# Computational notebook: a nanobody against a DUF1524 domain-containing protein

The target is a DUF1524 domain-containing protein from Actinomycetota.

Target sequence: MAAHTGYSRAKFSSGWGSIAQGDRTCDLRNYILTRDLTKITRKAYDWCLVATGDLKDPYTGKLIHFVRGVKTSNAVQIDHVVALSNAWGTGAQRISETSRYQLANDPLNLLAVDGPTNSSKSDKDASLFLPRVGYQCKYVARQLAVKKRYKLWVTSPEKSAMLRVLNTCPKQNLP

Starting nanobody (VHH), the first reference: DVQLQASGGGSVQAGGSLRLSCVASQNVLYFYTMGWYRQVPGSQRERVALIWAGRTDYAGSVEGRFTISRDNAKNSIYLQMNNLKPEDSAVYYCRAQTVFSYWGQGTQVTVSS

All structures and effects below are computed, each effect coming from a comparison of a structure prediction model's interface scores, and nothing here is measured in a laboratory. Residues are numbered sequentially along each chain.

## 1. Mutant F31Y

The substitution is in CDR1. In the reference, F31 lies against target residues P107, L108, R142 and P175.

In this binder, F31Y is predicted not to alter binding, and the reference stays as it was. The new tyrosine keeps L108 and R142, loses P107 and P175, and gains a backbone hydrogen bond to target Y31. Both side chains are aromatic, which probably explains why the swap is tolerated.

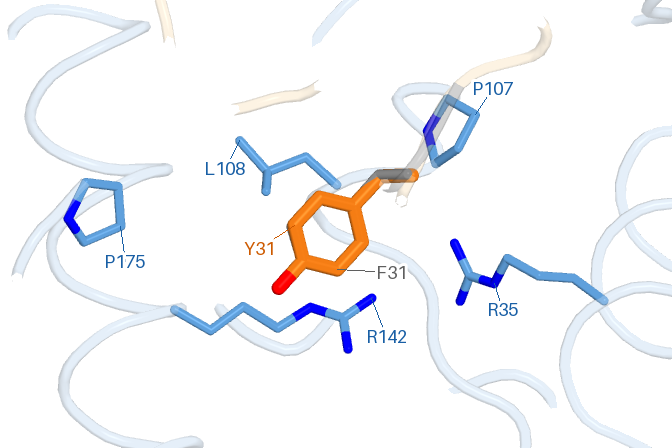
Close-up of F31Y with target residues R35, P107, L108, R142 and P175 (old side chain gray, new one orange, target blue). Each close-up shows one of several predicted models, with close polar atoms joined by dashes; the text follows the consensus of the predictions, so the two can differ.

## 2. Mutant A53D

A53, in CDR2, is a small side chain resting against target R35. The substitution puts a negative charge there.

The A53D change is predicted to hurt binding badly, so the reference is kept. The model no longer settles on a trustworthy placement, and no contacts can be read for D53. An acid near an arginine might look attractive on charge alone, so the contacts do not explain this result.

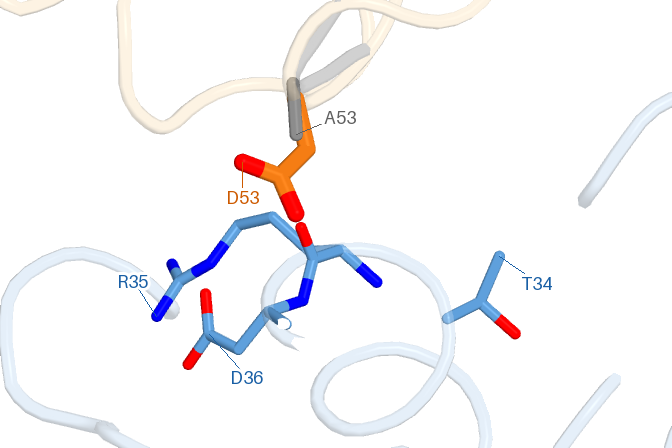
Close-up of A53D, laid onto the earlier design's pose, with target residues T34, R35 and D36.

## 3. Mutant Y32L

Y32, in CDR1, hydrogen-bonds to target D106 and R149 and also lies against D106 and P107.

Computed for Y32L: much weaker binding to the target. The reference does not change. The mutant's pose is too uncertain to give contacts for L32. Leucine has neither a hydroxyl nor a ring, so it cannot replace the tyrosine's side-chain hydrogen bonds, a likely part of the loss.

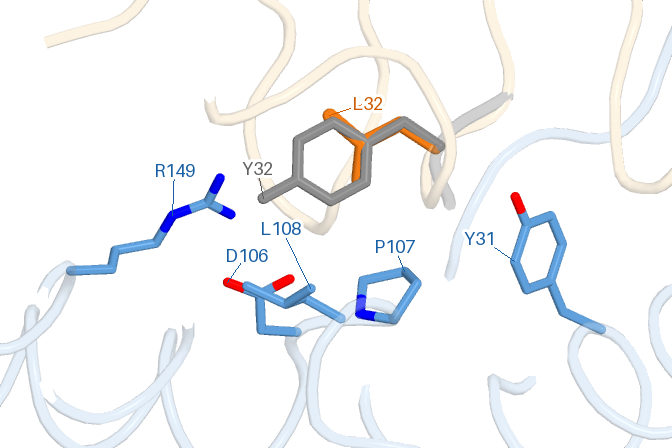
Close-up of Y32L, laid onto the earlier design's pose, with target residues Y31, D106, P107, L108 and R149.

## 4. Mutant N27F, T33Y, W52S

Three substitutions arrive together. In CDR1, N27 touches P175, and T33 hydrogen-bonds to target Y31 through both its backbone and its side chain. In CDR2, W52 hydrogen-bonds to Q21 and lies against Y31.

N27F, T33Y and W52S together leave the binder a far weaker binder, by prediction, and the reference is retained. None of the three new residues has a reliable placement. Serine is much smaller than tryptophan and has no ring, which may contribute, but this mutant cannot divide the blame.

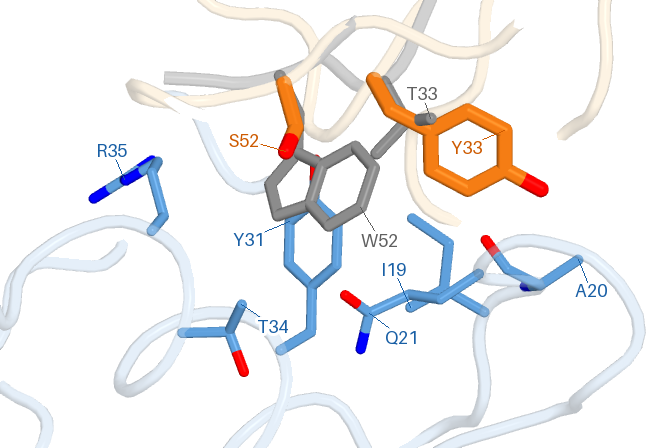
Close-up of W52S and T33Y, laid onto the earlier design's pose, with target residues I19, A20, Q21, Y31, T34 and R35.

## 5. Mutant Q97D

Q97, in CDR3, lies against target I19 and A20. The substitution trades a neutral polar side chain for an acidic one.

In this binder, Q97D is predicted to boost binding, and the mutant becomes the new reference. D97 itself keeps only A20. Elsewhere, binder V28 reaches L108 and binder R47 forms a salt bridge with target D23, while T98 loses P107 and V99 loses L28. The direct contacts do not account for the gain; the new salt bridge may help.

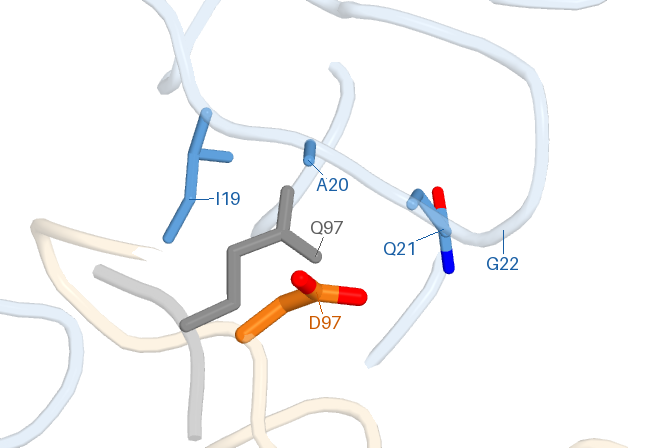
Close-up of Q97D with target residues I19, A20, Q21 and G22.

## 6. Mutant F31E, A53D, R55V

In the current reference, F31 makes backbone hydrogen bonds to target Y31 and R35 and touches P107, L108, R142 and P175. A53 sits against R35. R55, in CDR2, uses its side chain to hydrogen-bond to the backbone of T34 and L37.

The combined F31E, A53D and R55V change is predicted to hurt binding severely, and the reference stands. No dependable pose emerges for any of the three. A53D alone was already costly in the starting design, so it may be enough to explain the loss; the other two remain unjudged.

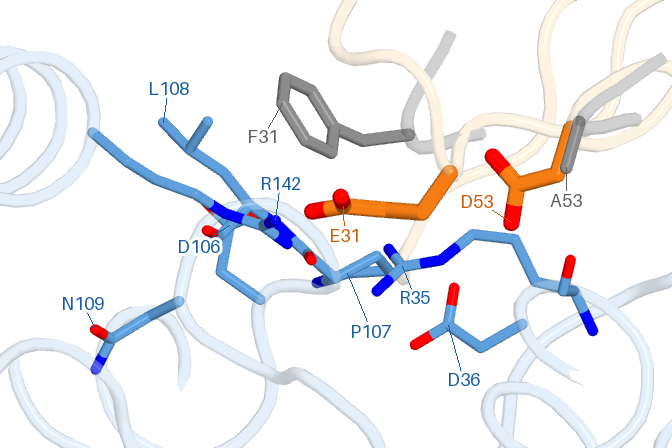
Close-up of F31E and A53D, laid onto the earlier design's pose, with target residues R35, D36, D106, P107, L108, N109 and R142.

## 7. Mutant R95Y, V99A, F100N

All three substitutions are in CDR3. The R95 side chain hydrogen-bonds to the backbone of G22, V99 touches N105, and F100 lies against Q102.

Computed for R95Y, V99A and F100N: much weaker binding to the target. The reference is unchanged. The model cannot place the new residues with confidence. V99A and F100N both remove apolar bulk, a plausible cost, though the three effects cannot be separated.

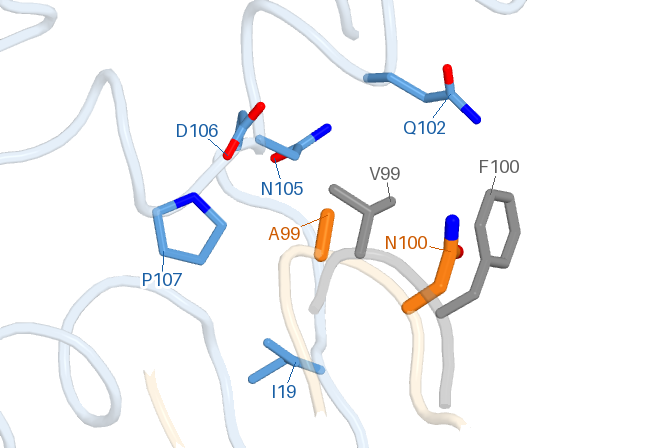
Close-up of V99A and F100N with target residues I19, Q102, N105, D106 and P107.

## 8. Mutant F31Y, T33P, A53F

F31 has the contacts described in mutant 6. T33 touches Q21 and hydrogen-bonds to target Y31 through backbone and side chain, and A53 rests on R35.

F31Y, T33P and A53F leave the binder a far weaker binder, by prediction, so the reference carries on. Binder Y31 keeps its packing but loses the backbone bond to R35. F53 now covers target Y31 and R35. P33 touches I19 and Y31 but makes no hydrogen bond, and V28, R47 and D97 lose their contacts with L108, D23 and A20. Proline lacks threonine's hydroxyl, so T33P is a suspect, not a proven cause.

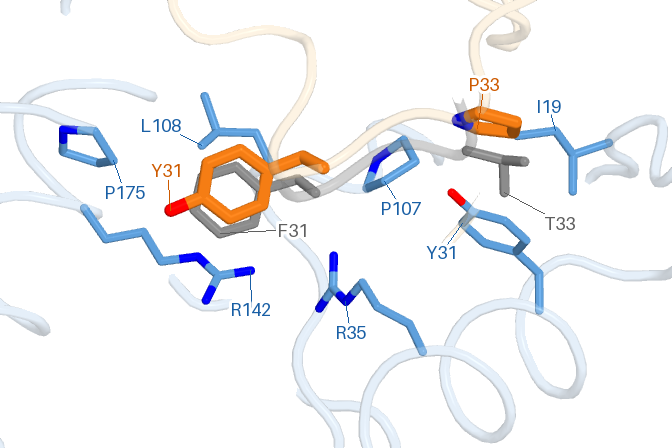
Close-up of F31Y and T33P with target residues I19, Y31, R35, P107, L108, R142 and P175.

## 9. Mutant N27F

This substitution, seen earlier only in a group, is now alone. In the reference, the N27 side chain hydrogen-bonds to the backbone of L174.

In this binder, N27F is predicted to boost binding by a large margin, and the mutant becomes the new reference. F27 lies against R149. T33 switches its side-chain hydrogen bond from Y31 to Q21, Y37 reaches G22, and D97 touches Q21; Q26 loses its bond to R149 and V28 loses L108. The broad aromatic ring probably covers the arginine better than asparagine could.

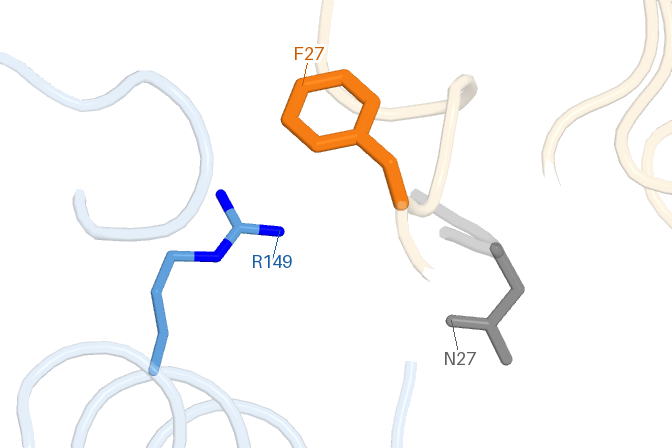
Close-up of N27F, with the old binder laid onto the new pose, and target residue R149.

## 10. Mutant F27N, F31Y, M34V

F27 covers R149. F31 makes a backbone hydrogen bond to R35 and touches L108, R142 and P175. M34, also in CDR1, has no steady contact with the target.

The F27N, F31Y and M34V change is predicted to hurt binding badly; the reference stays. N27 returns to P175, binder Y31 adds P107 but loses the backbone bond, and V34 still touches nothing consistently. Binder Y102 gains a hydrogen bond to Q102, while V28 loses P175 and T33 loses Q21. Giving up F27's aromatic surface likely contributes, given the previous result, but the group does not isolate it.

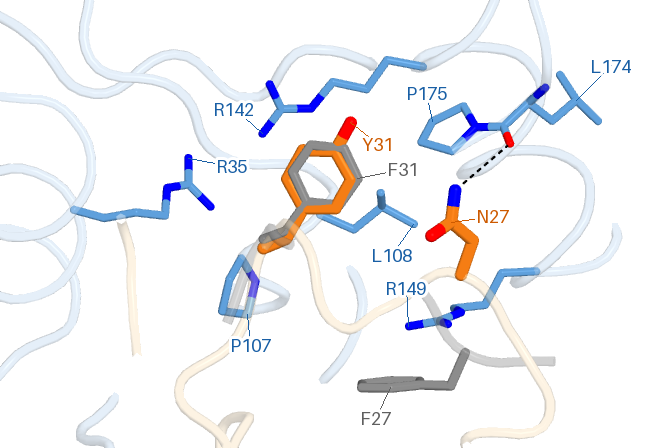
Close-up of F31Y and F27N with target residues R35, P107, L108, R142, R149, L174 and P175.

## 11. Mutant A53F

In this reference, A53 only grazes R35. The substitution fills the position with a large aromatic side chain.

Computed for A53F: weaker binding to the target. The reference is not replaced. F53 does gain contact with target Y31 and R35, but T33 loses its hydrogen bond to Q21, Y37 loses G22, and W52 loses its side-chain hydrogen bond to the backbone of T34. The added bulk may disturb its neighbors more than it helps locally.

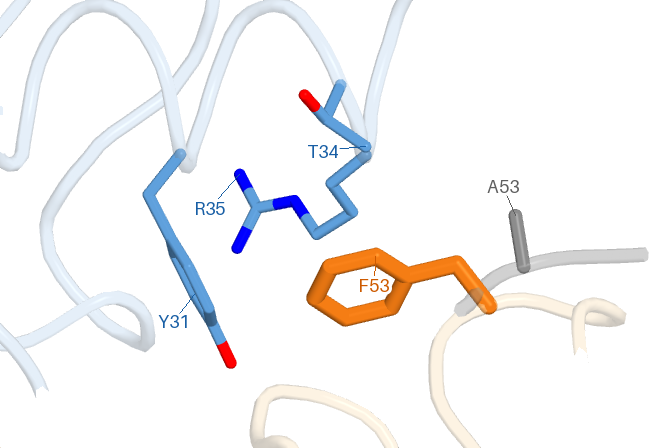
Close-up of A53F with target residues Y31, T34 and R35.

## 12. Mutant M34V, A53F, S101T

A53F returns with two companions. M34 has no steady target contact, A53 grazes R35, and S101, in CDR3, grazes A20.

M34V, A53F and S101T leave the binder a stronger binder, by prediction, and the mutant becomes the new reference. F53 again covers target Y31 and R35, while V34 and T101 make no steady contact. F31 moves its backbone hydrogen bond from R35 to Y31 and gains P107, Y32 gains D106, and T33 loses Q21. As A53F alone was unfavorable, one or both companions probably change its setting indirectly; which one is unknown.

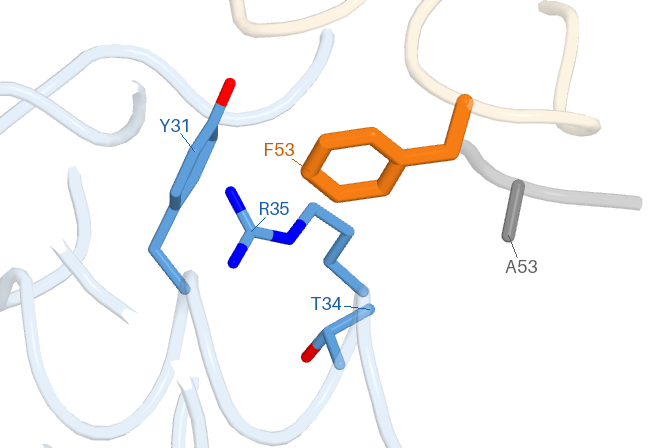
Close-up of A53F with target residues Y31, T34 and R35.

## 13. Mutant F53Y

F53 lies against target Y31 and R35. The substitution keeps the ring and adds a hydroxyl.

In this binder, F53Y is predicted to reduce binding, so the reference remains. Y53 keeps both contacts and adds side-chain hydrogen bonds to the backbone and side chain of target Y31. The listed contacts would suggest a gain and do not explain the loss; the cost of burying a polar hydroxyl is one possibility.

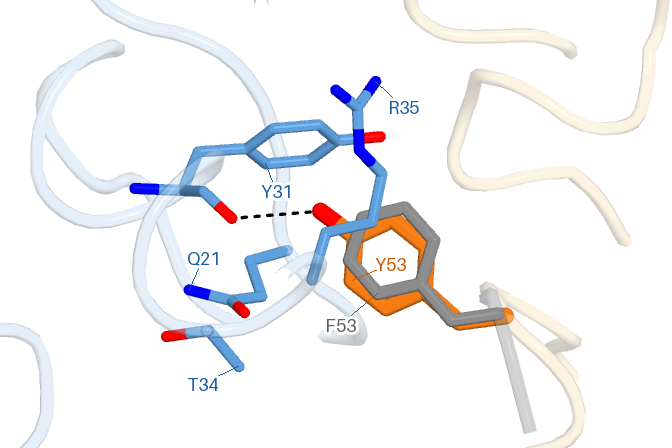
Close-up of F53Y with target residues Q21, Y31, T34 and R35.

## 14. Mutant W52Q

W52 now lies against Q21 and G22.

The W52Q change is predicted to hurt binding severely, and the reference holds. Q52 hydrogen-bonds to Q21 and still touches it, but loses G22. T33 gains a side-chain hydrogen bond to Y31 and R47 regains its salt bridge with D23, while F31 loses its backbone bond to Y31 and T33 loses A20. One new polar contact probably does not repay the lost aromatic surface.

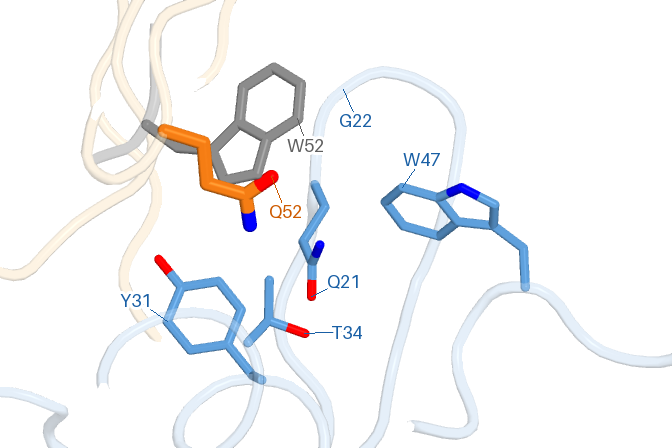
Close-up of W52Q with target residues Q21, G22, Y31, T34 and W47.

## 15. Mutant W52L

The same tryptophan, with the same contacts to Q21 and G22, is replaced by an apolar but smaller side chain.

Computed for W52L: much weaker binding to the target. The reference is kept. L52 only brushes Q21 and G22, and the shifts at F31, T33 and R47 repeat those seen with W52Q. Greasiness alone seems insufficient here; the size of the aromatic side chain likely matters.

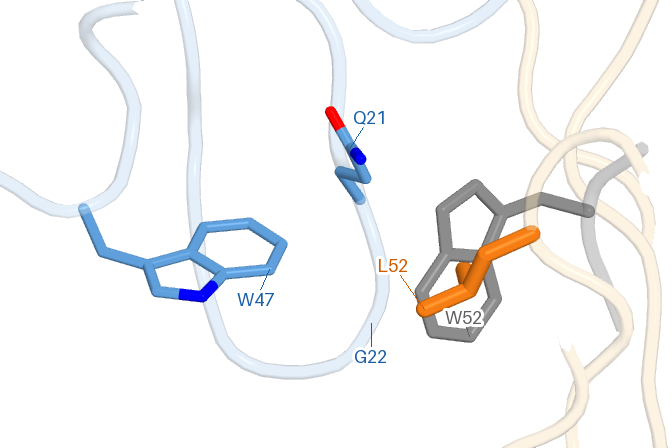
Close-up of W52L with target residues Q21, G22 and W47.

## 16. Mutant F53G

F53 covers target Y31 and R35, and the substitution removes its side chain altogether.

F53G leaves the binder a weaker binder, by prediction, and the reference is unchanged. G53 merely skims R35. F31 gains a backbone bond to R35, T33 gains a side-chain bond to Y31, and R47 pairs with D23, but T33 loses its bonds to the backbone of A20 and G22. Losing the aromatic contact is the simplest explanation.

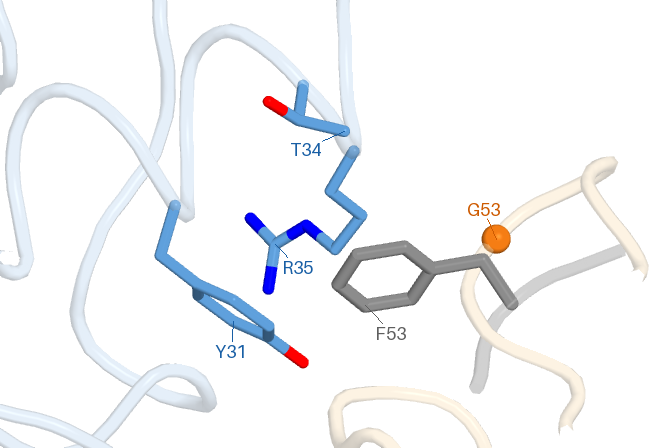
Close-up of F53G with target residues Y31, T34 and R35.

## 17. Mutant T33S, V99K, F100Y

The T33 side chain hydrogen-bonds to the backbone of A20 and G22 and touches both, while its backbone bonds to target Y31. V99 lies against Y101, Q102 and N105, and F100 against T98 and Q102.

In this binder, T33S, V99K and F100Y together are predicted to reduce binding greatly, and the reference stands. No reliable placement is available for the new residues. Lysine puts a charge where a small apolar side chain sat, a plausible problem, but the group leaves the cause open.

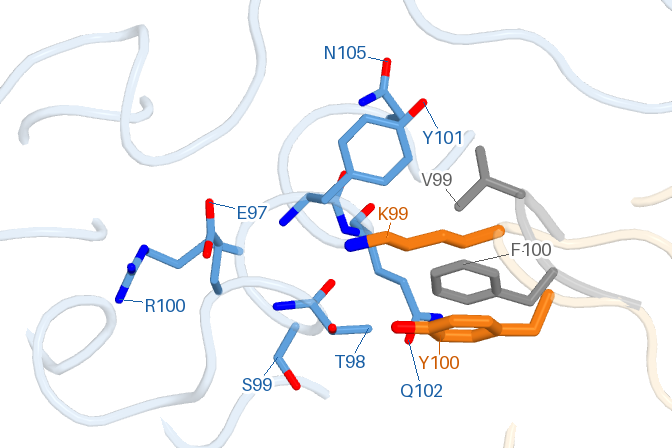
Close-up of V99K and F100Y, laid onto the earlier design's pose, with target residues E97, T98, S99, R100, Y101, Q102 and N105.

## The final design

The last reference, from mutant 12, is the overall best. It carries N27F, M34V, A53F, Q97D and S101T, and is predicted to bind far better than the starting nanobody.

Final sequence: DVQLQASGGGSVQAGGSLRLSCVASQFVLYFYTVGWYRQVPGSQRERVALIWFGRTDYAGSVEGRFTISRDNAKNSIYLQMNNLKPEDSAVYYCRADTVFTYWGQGTQVTVSS

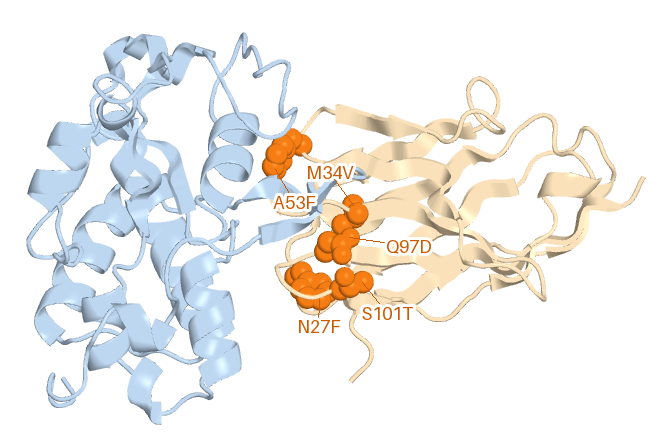
The whole final complex, target pale blue and binder pale orange, with side chains that differ from the start as orange spheres.

## What this target wants from a binder

The predictions favor aromatic side chains at several CDR1 and CDR2 positions. The clearest case is W52 against Q21 and G22: glutamine and leucine each fail alone, so both size and aromatic character appear to matter. F27 is strongly favored over asparagine, probably for its cover of R149. Y32 should stay, since leucine loses its polar contacts near D106. At position 31, phenylalanine and tyrosine look equivalent in the starting design; glutamate appears only in a losing group.

Position 53 depends on its surroundings. Phenylalanine suits target Y31 and R35 in the final design, where tyrosine and glycine are both worse, yet it was unfavorable without M34V and S101T. Aspartate is best avoided there, despite the nearby arginine.

In CDR3, D97 is favored over glutamine for reasons the contacts leave unclear. The R47 salt bridge with D23 is no reliable guide, as it also appears in weaker mutants. Keeping T33, R55, R95, V99 and F100 is the cautious choice: their replacements were predicted to fail, but only in groups, so no single substitution there is proven harmful.